The site on this YqiA/YcfP family alpha/beta fold hydrolase from Mammaliicoccus sciuri poses a mixed chemical problem: a strand offers backbone hydrogen bonds, the helices around it present greasy side chains, and charged residues line the rim. An 89-residue minibinder has to suit all three at once. The structures and binding effects described here come from computation, not experiment.

Target sequence: MGWGVGREERHFLKDYSEIAQQVTQALQIESQNVVYCGSSAGGFMSMYLATLHKGTTAVVNNPQCYVDRYDKVNVEKLYNKIFPNRSRDYIKKQYALRLSITSLFRKQKYVPKIYYIQNRLCETDMTRHFDPFCSFLNKYEINSSNIKFILYNNKKLGHNPISREATVNFVNQVLEDKLVIAEF

Starting binder: MVEYKRKFEMDEGKLTLEYRIYEHNGGVIVELKMTMEDDDIKNEPFMFFRVPAEKADGVIFVLDDIIYKAFDDKGEKVEVEIVKVKDDE

Backbone model:
Amino acid sequence: MGWGVGREERHFLKDYSEIAQQVTQALQIESQNVVYCGSSAGGFMSMYLATLHKGTTAVVNNPQCYVDRYDKVNVEKLYNKIFPNRSRDYIKKQYALRLSITSLFRKQKYVPKIYYIQNRLCETDMTRHFDPFCSFLNKYEINSSNIKFILYNNKKLGHNPISREATVNFVNQVLEDKLVIAEF
Amino acid sequence: MVEYKRKFEMDEGKLTLEYRIYEHNGGVIVELKMTMEDDDIKNEPFMFFRVPAEKADGVIFVLDDIIYKAFDDKGEKVEVEIVKVKDDE
Repeated sequence: MGWGVGREERHFLKDYSEIAQQVTQALQIESQNVVYCGSSAGGFMSMYLATLHKGTTAVVNNPQCYVDRYDKVNVEKLYNKIFPNRSRDYIKKQYALRLSITSLFRKQKYVPKIYYIQNRLCETDMTRHFDPFCSFLNKYEINSSNIKFILYNNKKLGHNPISREATVNFVNQVLEDKLVIAEF
Repeated sequence: MVEYKRKFEMDEGKLTLEYRIYEHNGGVIVELKMTMEDDDIKNEPFMFFRVPAEKADGVIFVLDDIIYKAFDDKGEKVEVEIVKVKDDE
């Protein structure tokens, strides 16, 4: 998983955002009709894209919020590939805005509309991402009124997302402004 | 429903774009999936948006033109795969 970090000289999430915004502009699609959707690393990327593309919505399921809080082995592999000649301290300081969604919110002074769908029974997600996410928003007094938290309890799923069918139905309800909150 | 897949090979990786276009409640939904692969690193966001039915003509052309221009400078090979999905969904 790459979280859209790209390369030291090239931020893939910025490239994705430029393409997505050009497409919606050419088709004359208003931002309120655009949803970025994903789980895990795709959830991080979706929130990032919605922050860069103002007025759009993110629908995320069990997302990471902080790249460096993922499995150490996978994070070291990523940093060695993307930042091959940099120390960990240099990476965290110089590239914090690529690695933390709440740091991006703070820098942009903007939080998009987010439907944050989280399995409460996934302890790793809760301790590494959900709890620190909420704590950061409180600590820096970031306005979270655009975020709707949808917490569910499903021991069998764990970190796994809800079904594709349920996800697509949820997104279509968001696009139609007919959202009815259901238990997952 | 029509499904299109585009591949762009670049020196630094492979970009795959998949988009599905289908009718929903008097409009057209476009799902755009952009995947960038570099060795064993994969980046997979989804994007959903709705297009009024009267603008559905030319959606594919607009997507192809913008995506091609976005990667034109990188000396990429462009391979186009068009997969038509049966109208049973």

The binder's fourth strand pairs with the target strand at Val35 and Cys37, while its helix lies against target Ile19, Val23 and Leu27. Each step mutates the best design so far and is compared with it.

Step 1, Y22L/F49L, leaves predicted binding about the same. On the binder's fourth strand, Phe49 reaches target Val23, Leu27, Ile29 and Val34, whereas the smaller leucine keeps only Val34. Position 22, on the second strand, only grazes the target either way. The lost hydrophobic contact costs surprisingly little, but the pair is not kept.

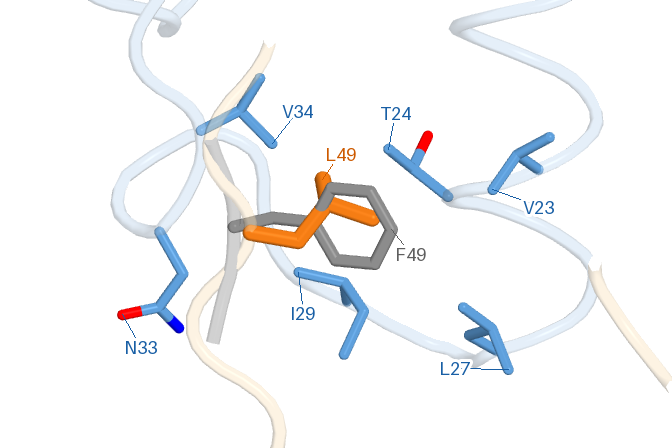
F49L near target Val23, Leu27, Ile29 and Val34, with the old side chain gray, the new one orange and target residues blue. Throughout, dashed lines are the polar contacts of just the one model drawn; the text follows the consensus of the predictions, so the two can differ.

Step 2, N25R, makes no real difference to predicted affinity. The binder's loop residue Asn25 hydrogen-bonds to target Glu176. Arginine forms a salt bridge there but also approaches target Lys178, and that repulsion may cancel the benefit. Asn25 stays.

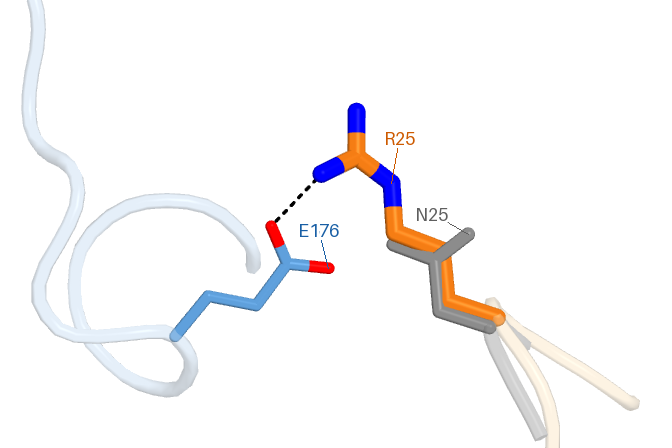
N25R beside target Glu176.

In step 3, M36Q/F46Y gives a comparable predicted binder. Met36, on the binder's third strand, rests against target Phe12 and Tyr16; glutamine instead touches target Gly2 and hydrogen-bonds to the Gly4 backbone. Binder Tyr46 preserves the backbone pairing with target Cys37 but loses the packing there. Polar contact seems merely to replace nonpolar contact, and neither mutation is retained.

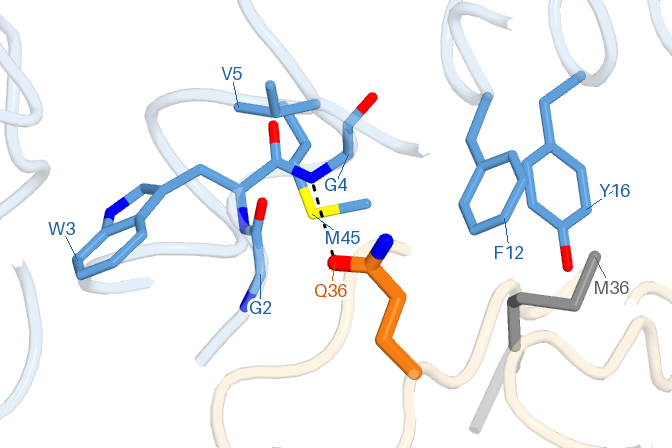
M36Q among target Gly2, Gly4, Phe12 and Tyr16.

Step 4, M36F, is not expected to shift affinity. The ring keeps contact with target Tyr16 but not Phe12, and binder Asp38 loses its salt bridge to target Lys81. Aromatic bulk brings no evident advantage, so methionine remains.

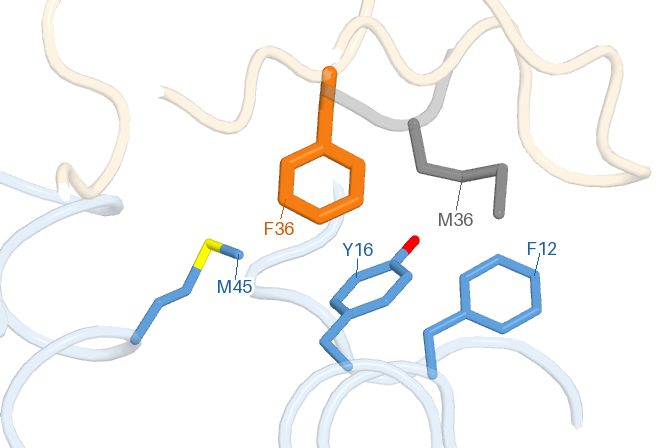
M36F with target Phe12, Tyr16 and Met45.

With K42V/V62I in step 5, predicted binding holds level. Valine at the start of the binder's fourth strand loses the backbone hydrogen bond that Lys42 makes to target Gly2. In the binder's helix, Ile62 meets target Leu27 just as valine does. New contacts elsewhere may offset the loss, and the pair is set aside.

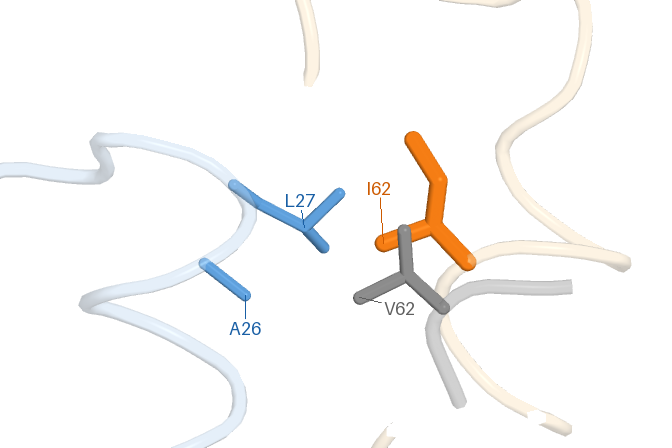
V62I next to target Ala26 and Leu27.

Step 6, Y22L alone, leaves expected affinity essentially unchanged. Binder Tyr22 only brushes target Val168 and Asn172, and leucine makes no lasting contact, so there is apparently little to lose. Tyrosine stays.

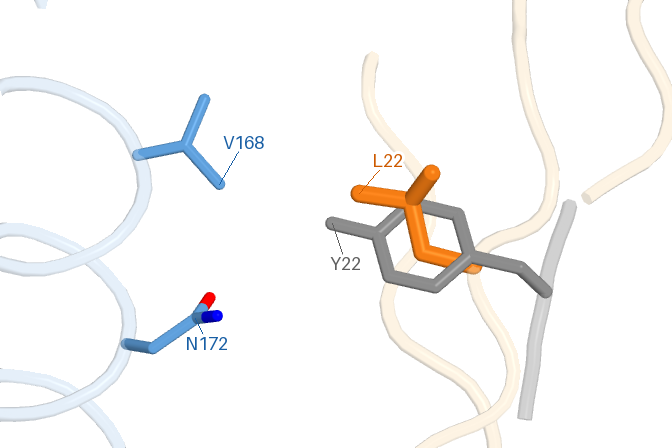
Y22L opposite target Val168 and Asn172.

Step 7, E12Y, yields neither a better nor a poorer predicted binder. The binder's loop glutamate skims target Arg7 and Arg10, while tyrosine lies against both. Aromatic rings pair well with arginine, but removing a complementary charge may even things out. Glu12 is kept.

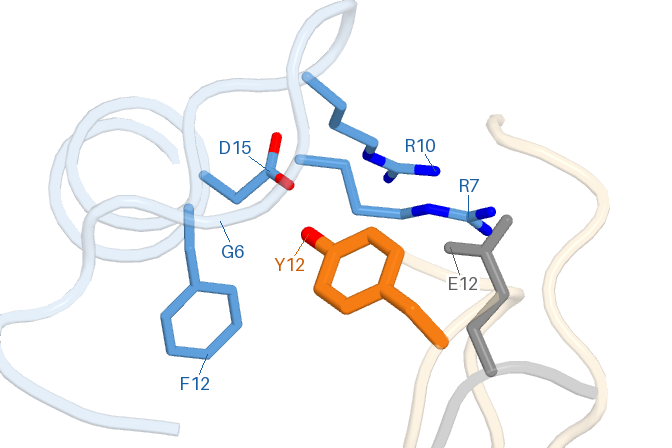
E12Y with target Arg7 and Arg10.

Step 8, P45N, is expected to enhance affinity. Pro45, in the binder's fourth strand, makes nonpolar contacts with target Tyr16, Met45 and Leu49. Asparagine still touches Met45 and adds hydrogen bonds to target Ser46 and the Cys37 backbone. Proline has no hydrogen-bond donor, so the likely gain is satisfying polar groups beside the paired strands. P45N is carried forward.

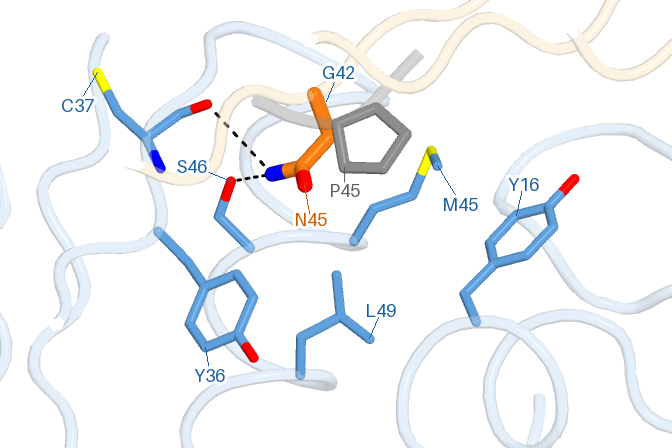
P45N among target Tyr16, Cys37, Met45, Ser46 and Leu49.

In step 9, M36L makes a better predicted binder. Binder Met36 now touches target Met1, Gly4 and Phe12; leucine keeps Met1 and Phe12, and binder Asn43 gains a hydrogen bond to the target's Trp3 backbone. Leucine's more compact shape may help that region settle, though the contacts alone do not establish why. M36L joins the best design so far.

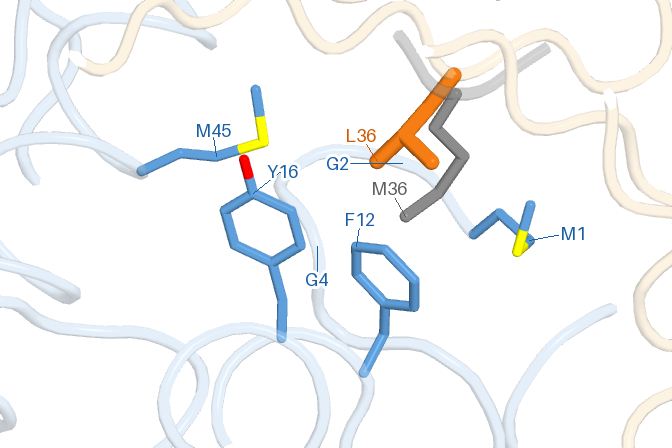
M36L with target Met1, Gly4 and Phe12.

Step 10, P52A/I67L, has no clear effect on predicted binding. Both binder positions are peripheral: alanine loses the strand proline's faint contact with target Ile29, and helix residue 67 only grazes the target around Ile19 in either form. Neither is adopted.

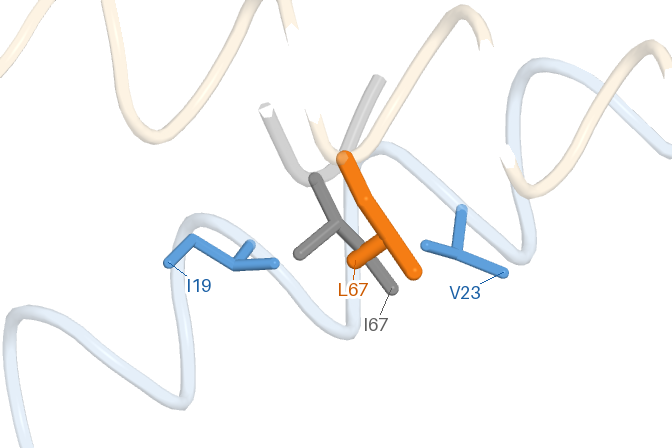
I67L near target Ile19 and Val23.

Step 11, F48Y/F49Y, is expected to reduce affinity. On the binder's fourth strand, Tyr48 keeps the backbone bond to target Val35 and contact with Cys37 and Val171, but loses Val168. Tyr49 touches the same residues as phenylalanine. Placing hydroxyls against greasy surfaces without new hydrogen bonds plausibly costs desolvation energy, although either mutation could be responsible. Both phenylalanines stay.

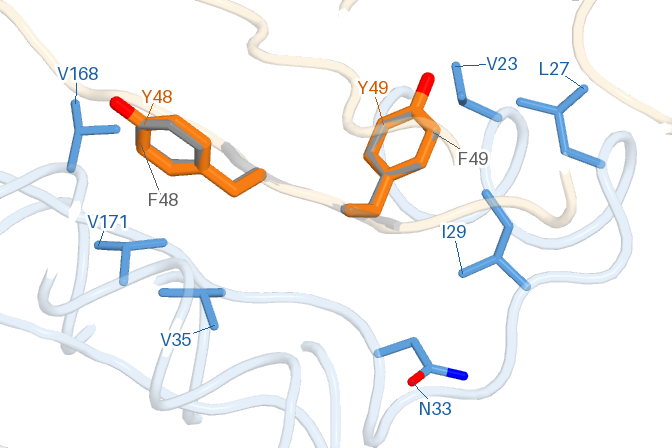
F48Y and F49Y with target Val23, Leu27, Ile29, Val35, Val168 and Val171.

After M10Y/F46H in step 12, predicted affinity is much as before. On the binder's first strand, Tyr10 keeps methionine's contact with target Phe12, reaches Arg10 and hydrogen-bonds to Asp15. Binder His46 preserves both pairing and packing with target Cys37. The added contacts bring no net gain, and the pair is dropped.

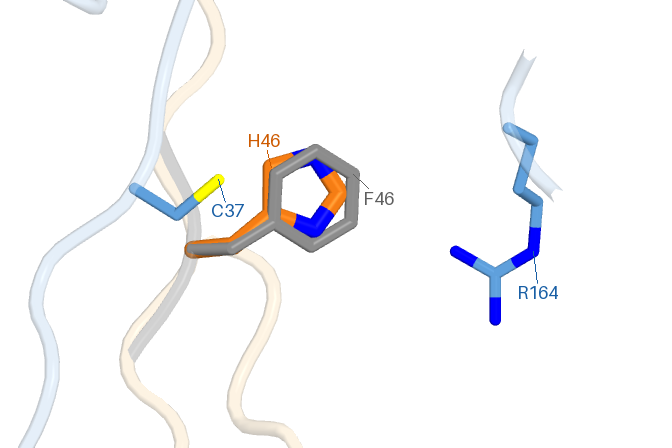
F46H with target Cys37 and Arg164.

For step 13, M34L/L63T, predicted binding is stronger. Leu34, on the binder's third strand, holds target Phe12 and Tyr16 but gives up Met45, while helix residue Thr63 touches target Val23 as leucine does. Elsewhere, binder Tyr22 gains a hydrogen bond to target Asn172, and binder His24 and Ile41 settle against target Glu176 and Lys81. A subtle reseating may explain the gain, which cannot be assigned to either mutation. Both are carried forward.

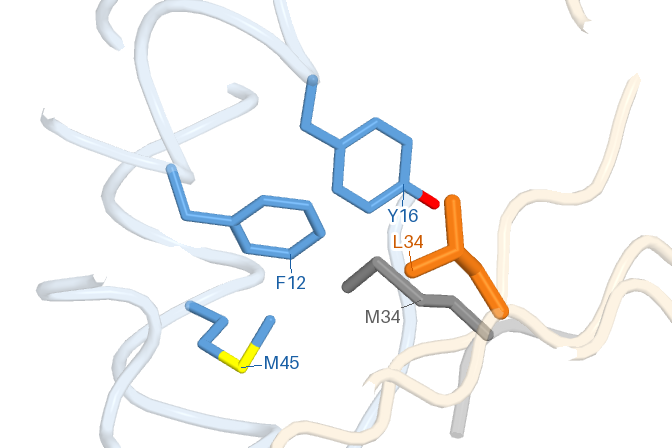
M34L with target Phe12, Tyr16 and Met45.

Step 14, M47L, produces a poorer predicted binder. From the binder's fourth strand, Met47 reaches target Ala20, Val34 and Tyr36, whereas leucine contacts only Tyr36. The long, flexible methionine probably fills a space between target helix and strand that a shorter, branched side chain cannot. Met47 stays.

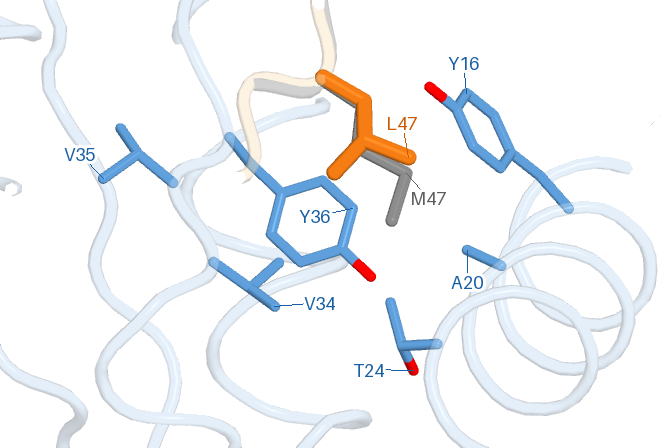
M47L among target Ala20, Val34 and Tyr36.

With D38T/F48L in step 15, predicted binding is weaker. Asp38, on the binder's third strand, forms salt bridges with target Arg7 and Lys81, which threonine trades for contact with Phe12; the neighboring binder aspartates also lose or change partners. Binder Leu48 retains the backbone pairing and target Val171 but no longer reaches Cys37 or Val168. Either lost charge or lost packing could account for the decline, and both mutations are discarded.

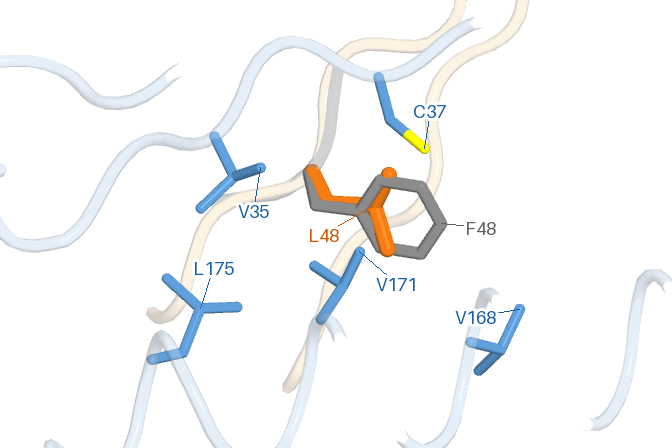
F48L with target Val35, Cys37, Val168 and Val171.

Step 16, L36R, leaves predicted binding roughly where it is. Binder Arg36 keeps contact with target Phe12 and adds Tyr16 and a salt bridge to Asp15. However, it sits close to target Arg10, and binder Asp38 loses its bridge to target Lys81. Gains and losses appear to balance, so leucine remains.

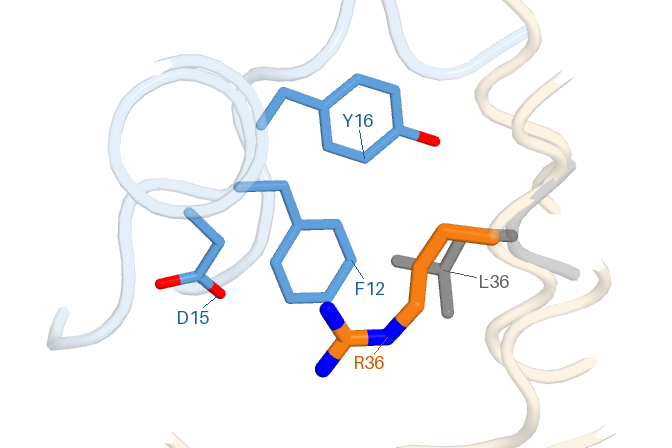
L36R with target Phe12, Asp15 and Tyr16.

Step 17, N43V/R50K, is expected to lower affinity. Asn43, on the binder's fourth strand, hydrogen-bonds to the backbone of target Trp3 and Gly4; valine cannot, and touches only target Ala41. Binder Lys50 keeps arginine's backbone bond to target Asn33 and adds a salt bridge to Glu176, while binder His24 loses its hydrogen bond to that glutamate. Losing the asparagine is a plausible cause, but it is not tested alone. Neither mutation is kept.

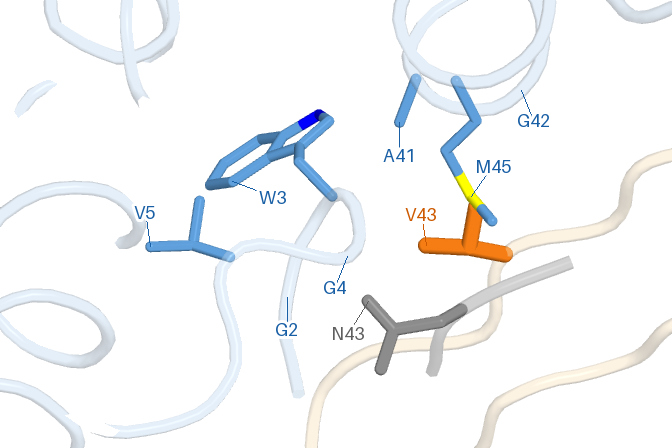
N43V with target Gly2, Trp3, Gly4 and Ala41.

The best design overall is that of step 13, carrying M34L/M36L/P45N/L63T. It is a far better predicted binder than the start, and its interface is modelled with confidence.

Final binder: MVEYKRKFEMDEGKLTLEYRIYEHNGGVIVELKLTLEDDDIKNENFMFFRVPAEKADGVIFVTDDIIYKAFDDKGEKVEVEIVKVKDDE

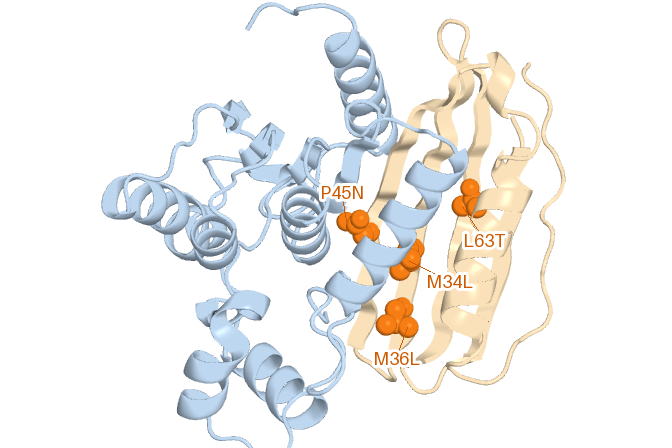
The whole final complex, with the target pale blue, the binder pale orange and side chains that differ from the start as orange spheres.

For this target, the predictions favor a binder strand that pairs with target Asn33, Val35 and Cys37 and carries well-matched side chains. Binder Asn45 supplies hydrogen bonds to target Ser46 and nearby backbone, Met47 reaches Ala20, Val34 and Tyr36, and Phe48 covers Cys37, Val168 and Val171. Binder Asn43 holds the backbone of the target's N-terminal loop.

Around that strand, the favored design has leucines at binder positions 34 and 36 against the target's Phe12 and Tyr16 patch, a largely nonpolar helix face over target Ile19, Val23 and Leu27, and aspartates at binder positions 38 to 40 facing target Arg7, Lys77 and Lys81. Extra rim contacts bring little predicted benefit. Avoid proline at binder position 45 and leucine at 47, and be wary of replacing Asp38, Asn43 or Phe48, bearing in mind that the evidence for those comes only from paired mutations.